# Side-chain replacements in a minibinder against a Porphyromonas A/B barrel protein

The starting design was a helical minibinder of 79 residues, lying with its second and third helices against a mostly helical patch of a stress-response A/B barrel domain-containing protein from Porphyromonas. All structures and binding outcomes here were computed, and none came from an assay.

Target sequence: MITHIVLFQLDDKLAGEEKDLHLAALKSDFEQLPHTIKELVDLRIEINANPSEKYDLALIAHCEDLQKLHDYATHPDHVALVGKYIKPYLVSRACVDYRD

Starting design: SQEELEERIADLLKDEIMEYIEDFKDEIEGEEDPEEIVAAFQRLIARARKLLRKAGLSPKGVEKVLLEVQGIVQRQFFN

A model of the two together, with the target as the first chain:
Amino acid sequence: MITHIVLFQLDDKLAGEEKDLHLAALKSDFEQLPHTIKELVDLRIEINANPSEKYDLALIAHCEDLQKLHDYATHPDHVALVGKYIKPYLVSRACVDYRD
Amino acid sequence: SQEELEERIADLLKDEIMEYIEDFKDEIEGEEDPEEIVAAFQRLIARARKLLRKAGLSPKGVEKVLLEVQGIVQRQFFN
């Protein structure tokens, strides 16, 4: 089992209520991916609650192995959500992939 | 060992594989259709697989190198 943890910092041009709505929609849409991507065991989005920290959200996902993780990452449904919610605003990304 | 030999061969091909990744980057620049982006990615993997097989890597050795290539591409382009 691979645990995939990603932290995203989004551009501060996305702010206030607009940012809150963006993150809520992002969470809702990404959390549906396990229903359409068979390689994905589960996925959750956690929103940063500490305004002193720079990362806006965490993505936590599980896949059986690294090949399935890459298959998830390149799945059209995932690519679409990244293009919609992440790429236009991405400032910083940090990631760890570890075996359970 | 055979694994060490195949790793050395893959290292010699690293610059060419990186060139394939740059071609992929250029191919998807400005592309918004997820299916076209995925198709371009599959062409990149096919090119790299063919190169590694032609260089004499075993099927297992090829897939090991392709796993690394997929990690690089995922980190840069697929988040």

On binder helix 2, Pro34, Glu35, Ile37 and Val38 covered the target's Pro76, Val79 and Ala80, while Phe41 met target Thr74. On helix 3, Leu67, Gln70, Gln74 and Phe78 followed the target surface from Leu66 to Val79. The binder's terminal Asn79 rested against target Phe8 and Arg93.

## The contact faces of helices 2 and 3

Trial 1 made F41Y, adding a hydroxyl to the helix 2 ring that lay against target Thr74. The predicted effect was positive, and the variant became the working design. Tyr41 kept the same partner, while binder Leu67 lost touch with target His70. A ring with a polar tip may have suited this partly polar surface, although no new hydrogen bond appeared to explain the gain.

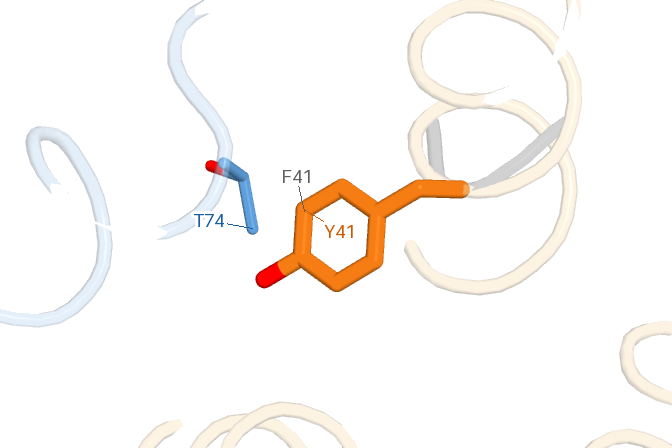
F41Y beside target Thr74, with the old side chain in gray, the new one in orange and the target residue in blue. Throughout, dashed lines are the polar contacts of just the one model drawn; the text counts only contacts that most of the models share.

Trial 2 combined P34W with G71Y. Binder Pro34 had sat against target Pro76, Val79 and Ala80, and Gly71 on helix 3 had only grazed target His70. The pair was predicted to impair binding severely and was dropped. No reliable bound arrangement emerged. Large rings at such compact positions may have crowded the interface, but their effects could not be separated.

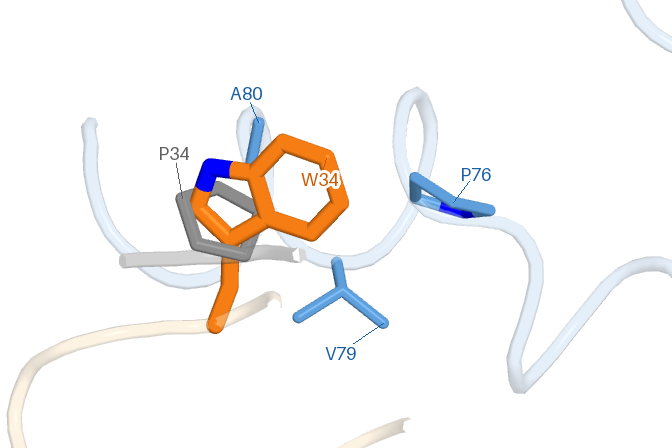
P34W with target Pro76, Val79 and Ala80.

In trial 3, Q70M replaced a helix 3 glutamine that leaned on target His70. It was predicted to weaken binding, so the glutamine stayed. Methionine still reached that histidine, which suggested that the polar amide offered something a nonpolar chain of similar length could not.

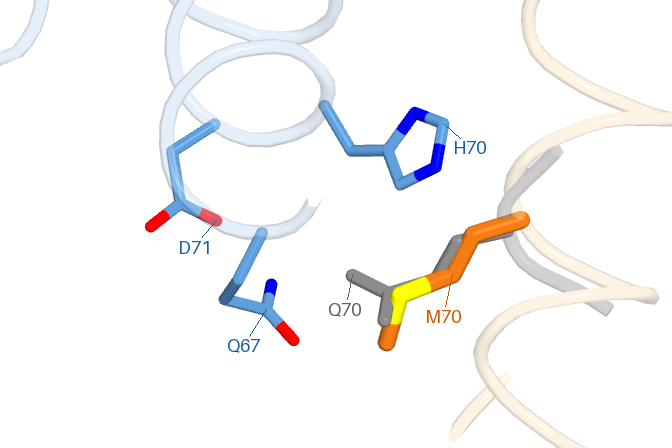
Q70M with target Gln67, His70 and Asp71.

Trial 4 tested Y41L, exchanging the binder ring on target Thr74 for a branched aliphatic group. By the model, this variant was far less likely to bind. It could not be placed on the target with confidence, perhaps because leucine lacked the reach and flat face of an aromatic ring.

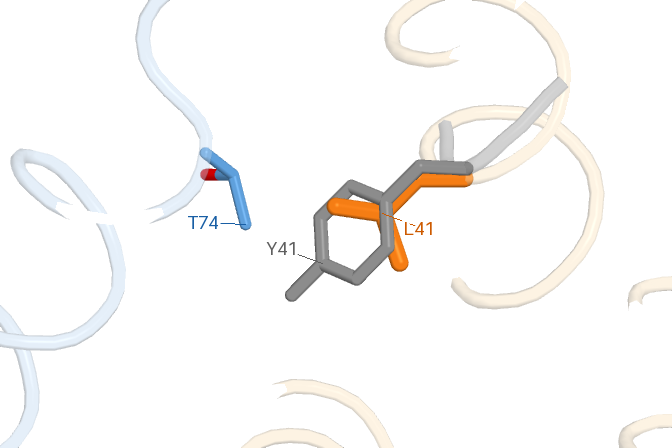
Y41L beside target Thr74.

Trial 5 paired V38Y with G71Y. Binder Val38 had touched target Pro76, and Gly71 had lain at the edge of target His70. The predicted effect was strongly negative. Tyr38 met target Thr74 and Pro76, Tyr71 reached target Leu66, and binder Tyr41 and Gln74 gained contact with target His70, including a hydrogen bond from Tyr41. However, binder Leu67 came off target Leu66, and binder Asn79 off target Phe8. The added bulk may have displaced packing that mattered more.

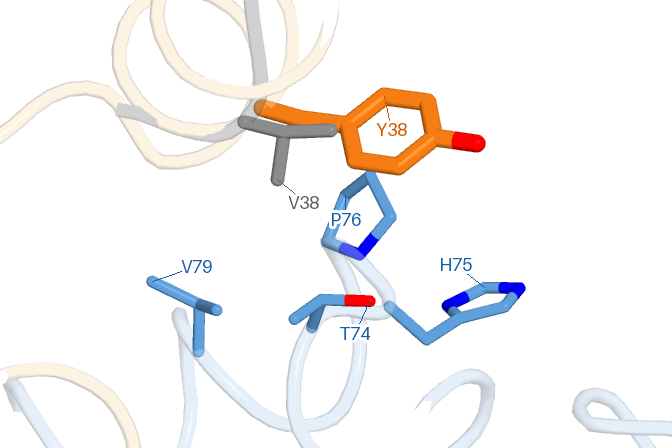
V38Y among target Thr74, His75, Pro76 and Val79.

Trial 6 made G71Q alone, at the binder glycine that skimmed target His70. The replacement was predicted to be neutral and was not carried forward. Gln71 hardly engaged the histidine either. As in trial 5, binder Tyr41 and Gln74 gained contact with target His70 and binder Leu67 left target Leu66, so those shifts alone probably did not explain the earlier loss.

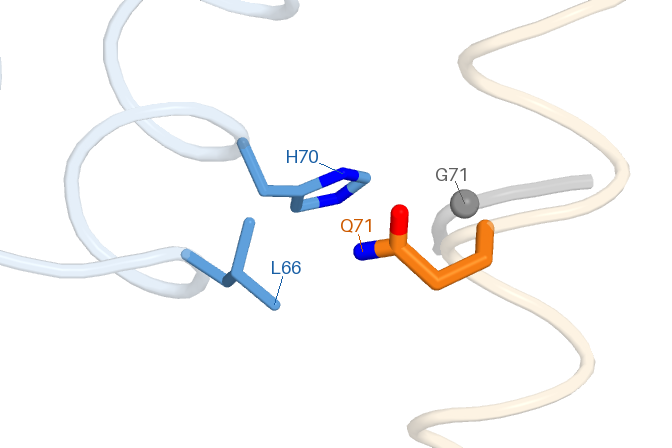
G71Q near target Leu66 and His70.

## Around target Ala73, Thr74 and Pro76

Trial 7 introduced Q74T on helix 3, where the glutamine had hydrogen-bonded to target His70 and touched target Ala73. It was predicted to improve binding greatly and joined F41Y in the working design. The binder's new Thr74 preserved those interactions and also packed against the histidine. Its hydroxyl and methyl sat close to the backbone, probably giving a snugger fit with less flexibility to lose on binding.

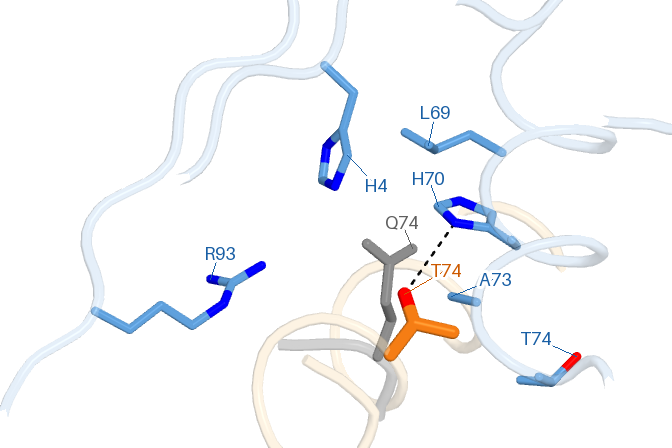
Q74T with target His70, Ala73, Thr74 and their neighbours.

Trial 8 brought together Y41L and G71L, at the binder ring on target Thr74 and the glycine bordering target His70. The combination was predicted to be highly deleterious. Leu41 still touched target Thr74, Leu71 found target Leu66, and backbone hydrogen bonds linked binder Gln70 to target His70 and binder Arg75 to target Arg93. Binder Thr74, though, no longer packed against the histidine. Given trial 4, losing the ring could have been enough.

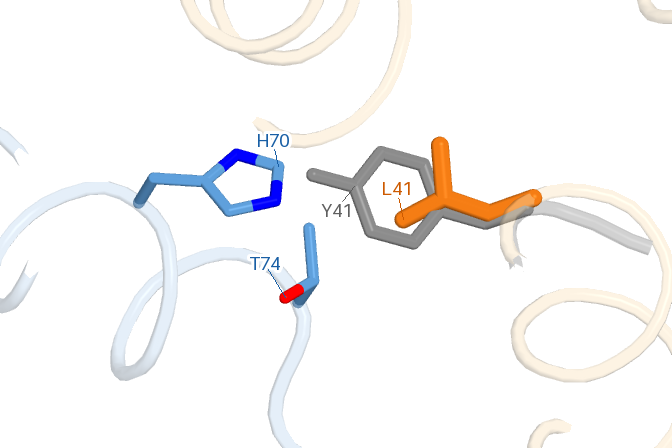
Y41L with target His70 and Thr74.

In trial 9, F78A removed the helix 3 ring that spanned target Ala73, Thr74 and Val79. This was predicted to weaken binding sharply. Ala78 made only a backbone hydrogen bond with target Arg93, and binder Phe77 moved against target Thr74. Neither apparently made up for the lost nonpolar coverage.

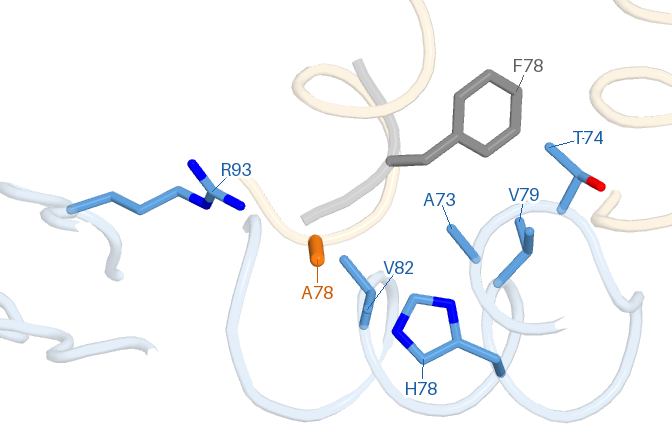
F78A with target residues including Ala73, Thr74, Val79 and Arg93.

Trial 10 combined M18Q and E35Y. Binder Met18, on helix 1, had no lasting contact with the target, whereas Glu35 lay against target Pro76. The pair was predicted to be beneficial, and both replacements entered the working design. Gln18 stayed out of contact, Tyr35 lay on Pro76, and binder Pro34 regained its starting contact with that proline. Aromatic rings pack well on proline, which made Tyr35 a plausible cause, but neither replacement was tested alone.

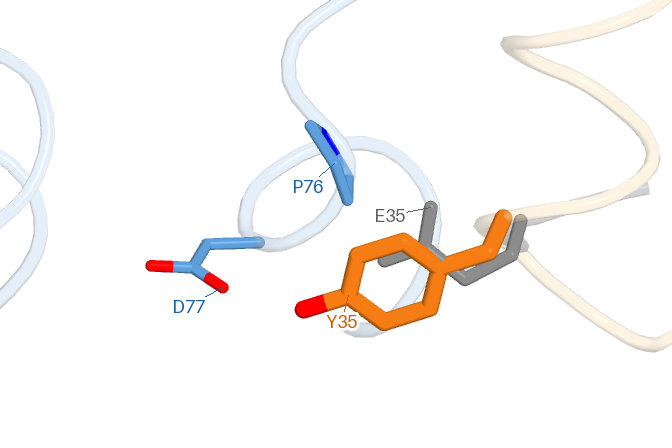
E35Y beside target Pro76 and Asp77.

## Along the target helix from Leu66 to Thr74

Trial 11 made Q70F, where the binder glutamine hydrogen-bonded to target Gln67 and rested on target His70. The model rated this variant much less likely to bind. It gave no trustworthy complex from which to read contacts. A rigid ring with no hydrogen-bonding group was probably a poor match for this polar spot.

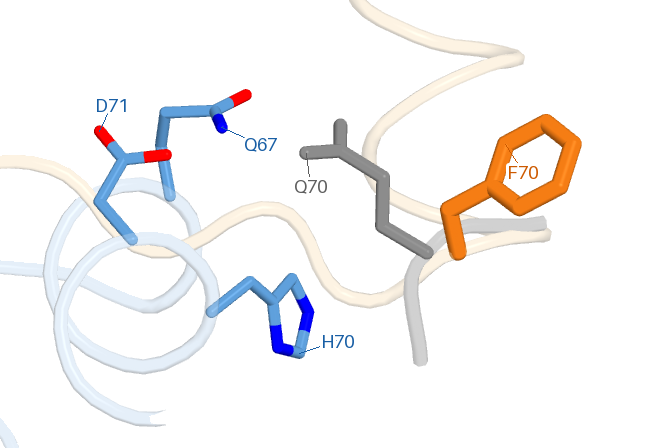
Q70F, laid onto the earlier design's pose, with target Gln67, His70 and Asp71.

Trial 12 tried Q70H at the same glutamine bridging target Gln67 and His70. The predicted effect was negative and large. The binder's new histidine touched target His70 but made no hydrogen bond to target Gln67. Taken with methionine and phenylalanine, this suggested that the site favored glutamine's flexible reach and amide together, and that polarity alone was insufficient.

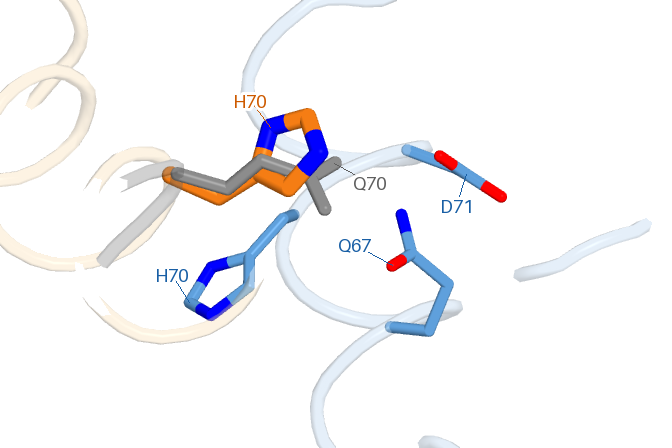
Q70H facing target Gln67, His70 and Asp71.

In trial 13, L67Y enlarged the helix 3 leucine that sat against target Leu66 and Gln67. It was predicted to impair binding greatly. Tyr67 retained those partners and binder Asn79 gained a hydrogen bond to target Arg93, but binder Gln70 lost its packing on target His70. The longer ring may have disturbed the seating of the next helical turn.

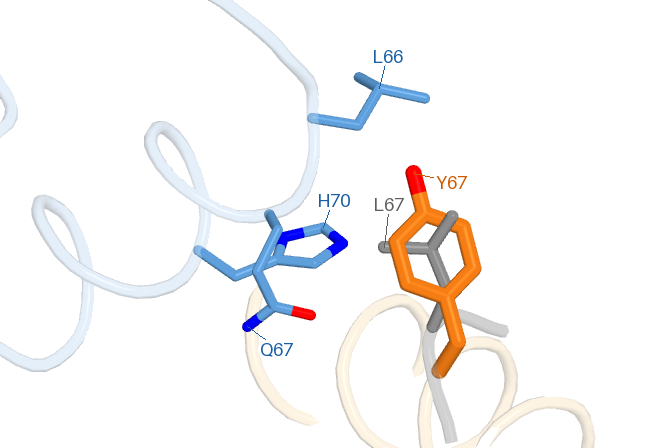
L67Y with target Leu66, Gln67 and His70.

Trial 14 turned to the binder tyrosine on target Thr74 with Y41Q. The replacement was predicted to be deleterious. Gln41 still reached that threonine, but the binder's own Thr74 stopped packing on target His70, as in trial 8. An aromatic ring at position 41 may therefore have helped to seat the neighbouring helix.

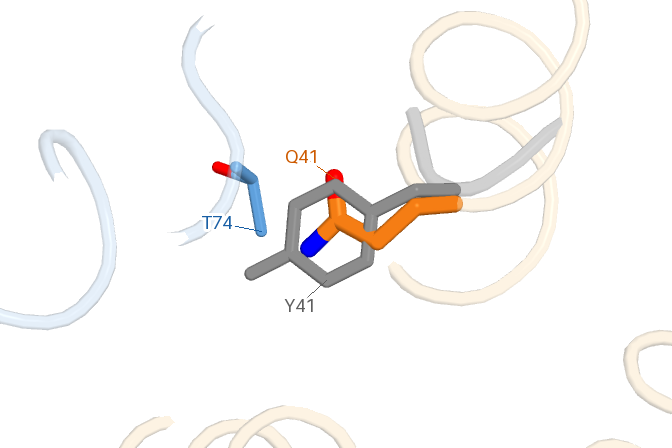
Y41Q beside target Thr74.

Trial 15 applied L67H to the binder leucine lying on target Leu66 and Gln67. Binding was predicted to weaken substantially. His67 kept those contacts and even added a hydrogen bond to target Gln67, so the contacts did not explain the result. Partly burying a polar ring beside target Leu66 may have cost more than the bond returned.

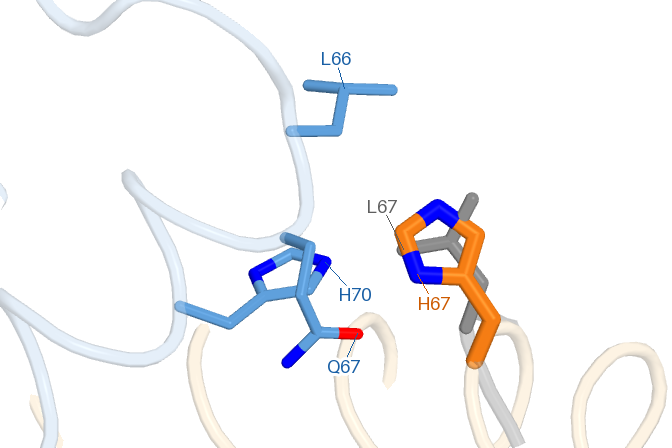
L67H with target Leu66, Gln67 and His70.

Trial 16 made G71T, giving a side chain to the binder position that scarcely met target His70. Its predicted effect was negative, although Thr71 formed a hydrogen bond to that histidine. Since the longer glutamine had been tolerated, size alone was an unlikely cause. Branching next to the backbone may have fitted poorly at this point in the helix.

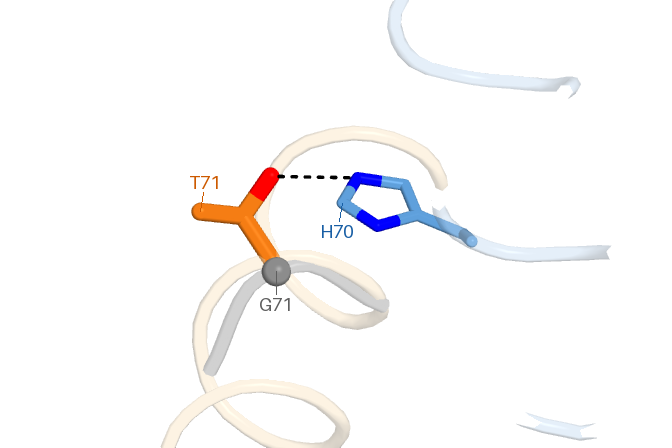
G71T beside target His70.

## Helix 3 and its surroundings

In trial 17, F78W enlarged the binder ring that covered target Ala73, Thr74 and Val79. It was predicted to be strongly deleterious. Trp78 kept target Ala73 but traded the other partners for target His78, Val82 and Arg93. Together with F78A, this pointed to a site matched to the size of phenylalanine.

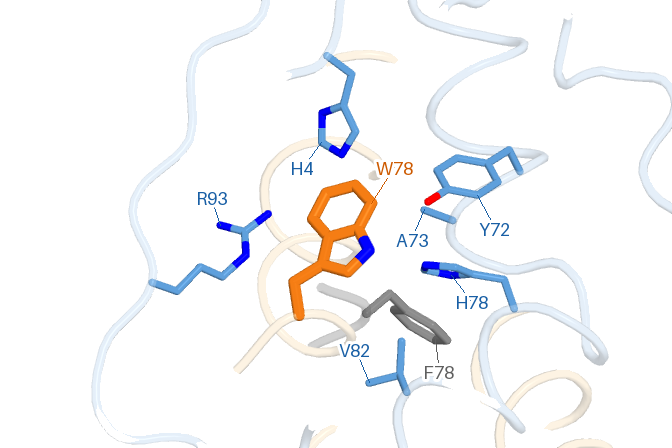
F78W, with the old binder laid onto the new pose, among target residues including Ala73, His78, Val82 and Arg93.

Trial 18 paired L67V with G71N. Binder Leu67 had contacted target Leu66 and Gln67, and Gly71 had just brushed target His70. By the model, the variant was far less likely to bind. Neither new residue held a consistent contact, and binder Gln70 lost its hydrogen bond to target Gln67. Valine was probably too short to fill the gap, though the asparagine may have contributed.

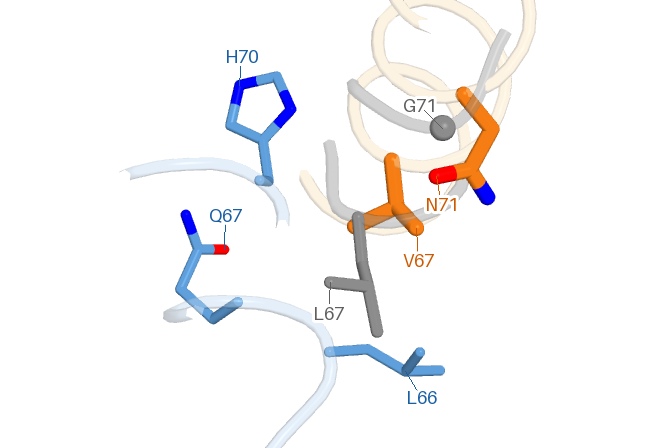
L67V and G71N with target Leu66, Gln67 and His70.

Trial 19 combined Q42K with T74Q. Binder Gln42, on helix 2, had no regular partner on the target, while binder Thr74 hydrogen-bonded to target His70 and packed against it and Ala73. The pair was predicted to impair binding and was set aside. Lys42 remained unengaged, and the restored Gln74 kept the hydrogen bond and the Ala73 contact but lost the packing on the histidine. This mirrored trial 7, although an effect of the lysine could not be excluded.

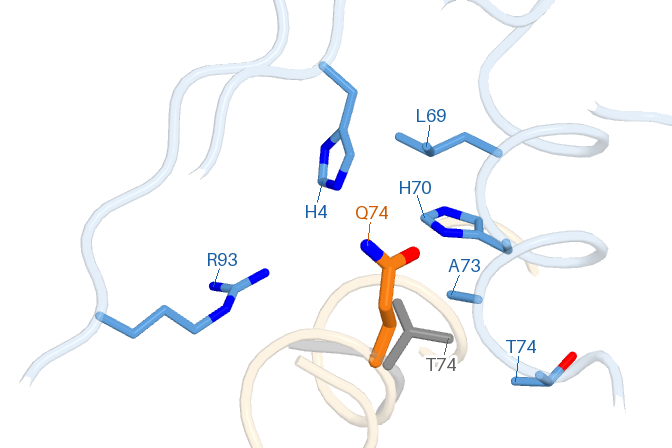
T74Q with target His70, Ala73, Thr74 and nearby residues.

## The whole interface

The best design overall was the working design from trial 10, carrying M18Q, E35Y, F41Y and Q74T. Together these were predicted to strengthen binding greatly over the start, and the interface was modelled with confidence.

Final design: SQEELEERIADLLKDEIQEYIEDFKDEIEGEEDPYEIVAAYQRLIARARKLLRKAGLSPKGVEKVLLEVQGIVTRQFFN

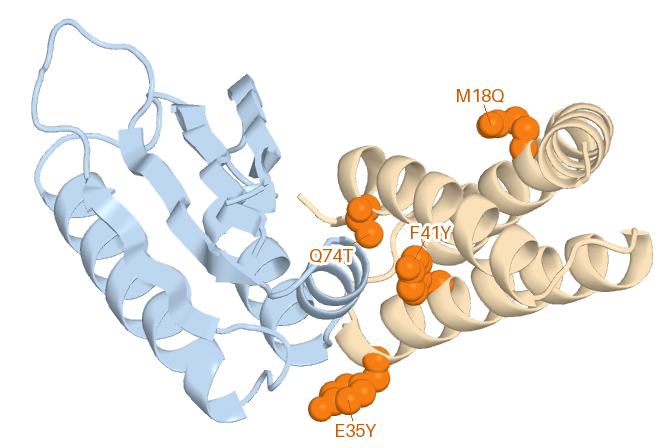
The final complex, with the target in pale blue, the binder in pale orange and the side chains that differ from the start as orange spheres.

On binder helix 3, the predictions favored closely fitted side chains: leucine at 67 against target Leu66 and Gln67, glutamine at 70 bonding to target Gln67, compact threonine at 74 against target His70 and Ala73, and phenylalanine at 78 over target Ala73, Thr74 and Val79. On helix 2, they favored an aromatic ring at 41, preferably tyrosine, on target Thr74. Binder Pro34, Tyr35, Ile37 and Val38 covered the nonpolar patch around target Pro76 and Val79, with Tyr35 supported only alongside M18Q. Binder Asn79 stayed on target Phe8 and Arg93, and binder Arg75 lay near that arginine, a possible repulsion left untested.

The predictions disfavored rings at binder positions 67 and 70, loss of the ring at 41, and shrinking or enlarging Phe78. Nothing tried at 71 improved on glycine, and bulky residues at 34 or 38 fared badly, though only tested with G71Y. Extra hydrogen bonds repeatedly appeared in poorer variants, so the predictions seemed to favor preserving the close fit along the target helix over adding contacts.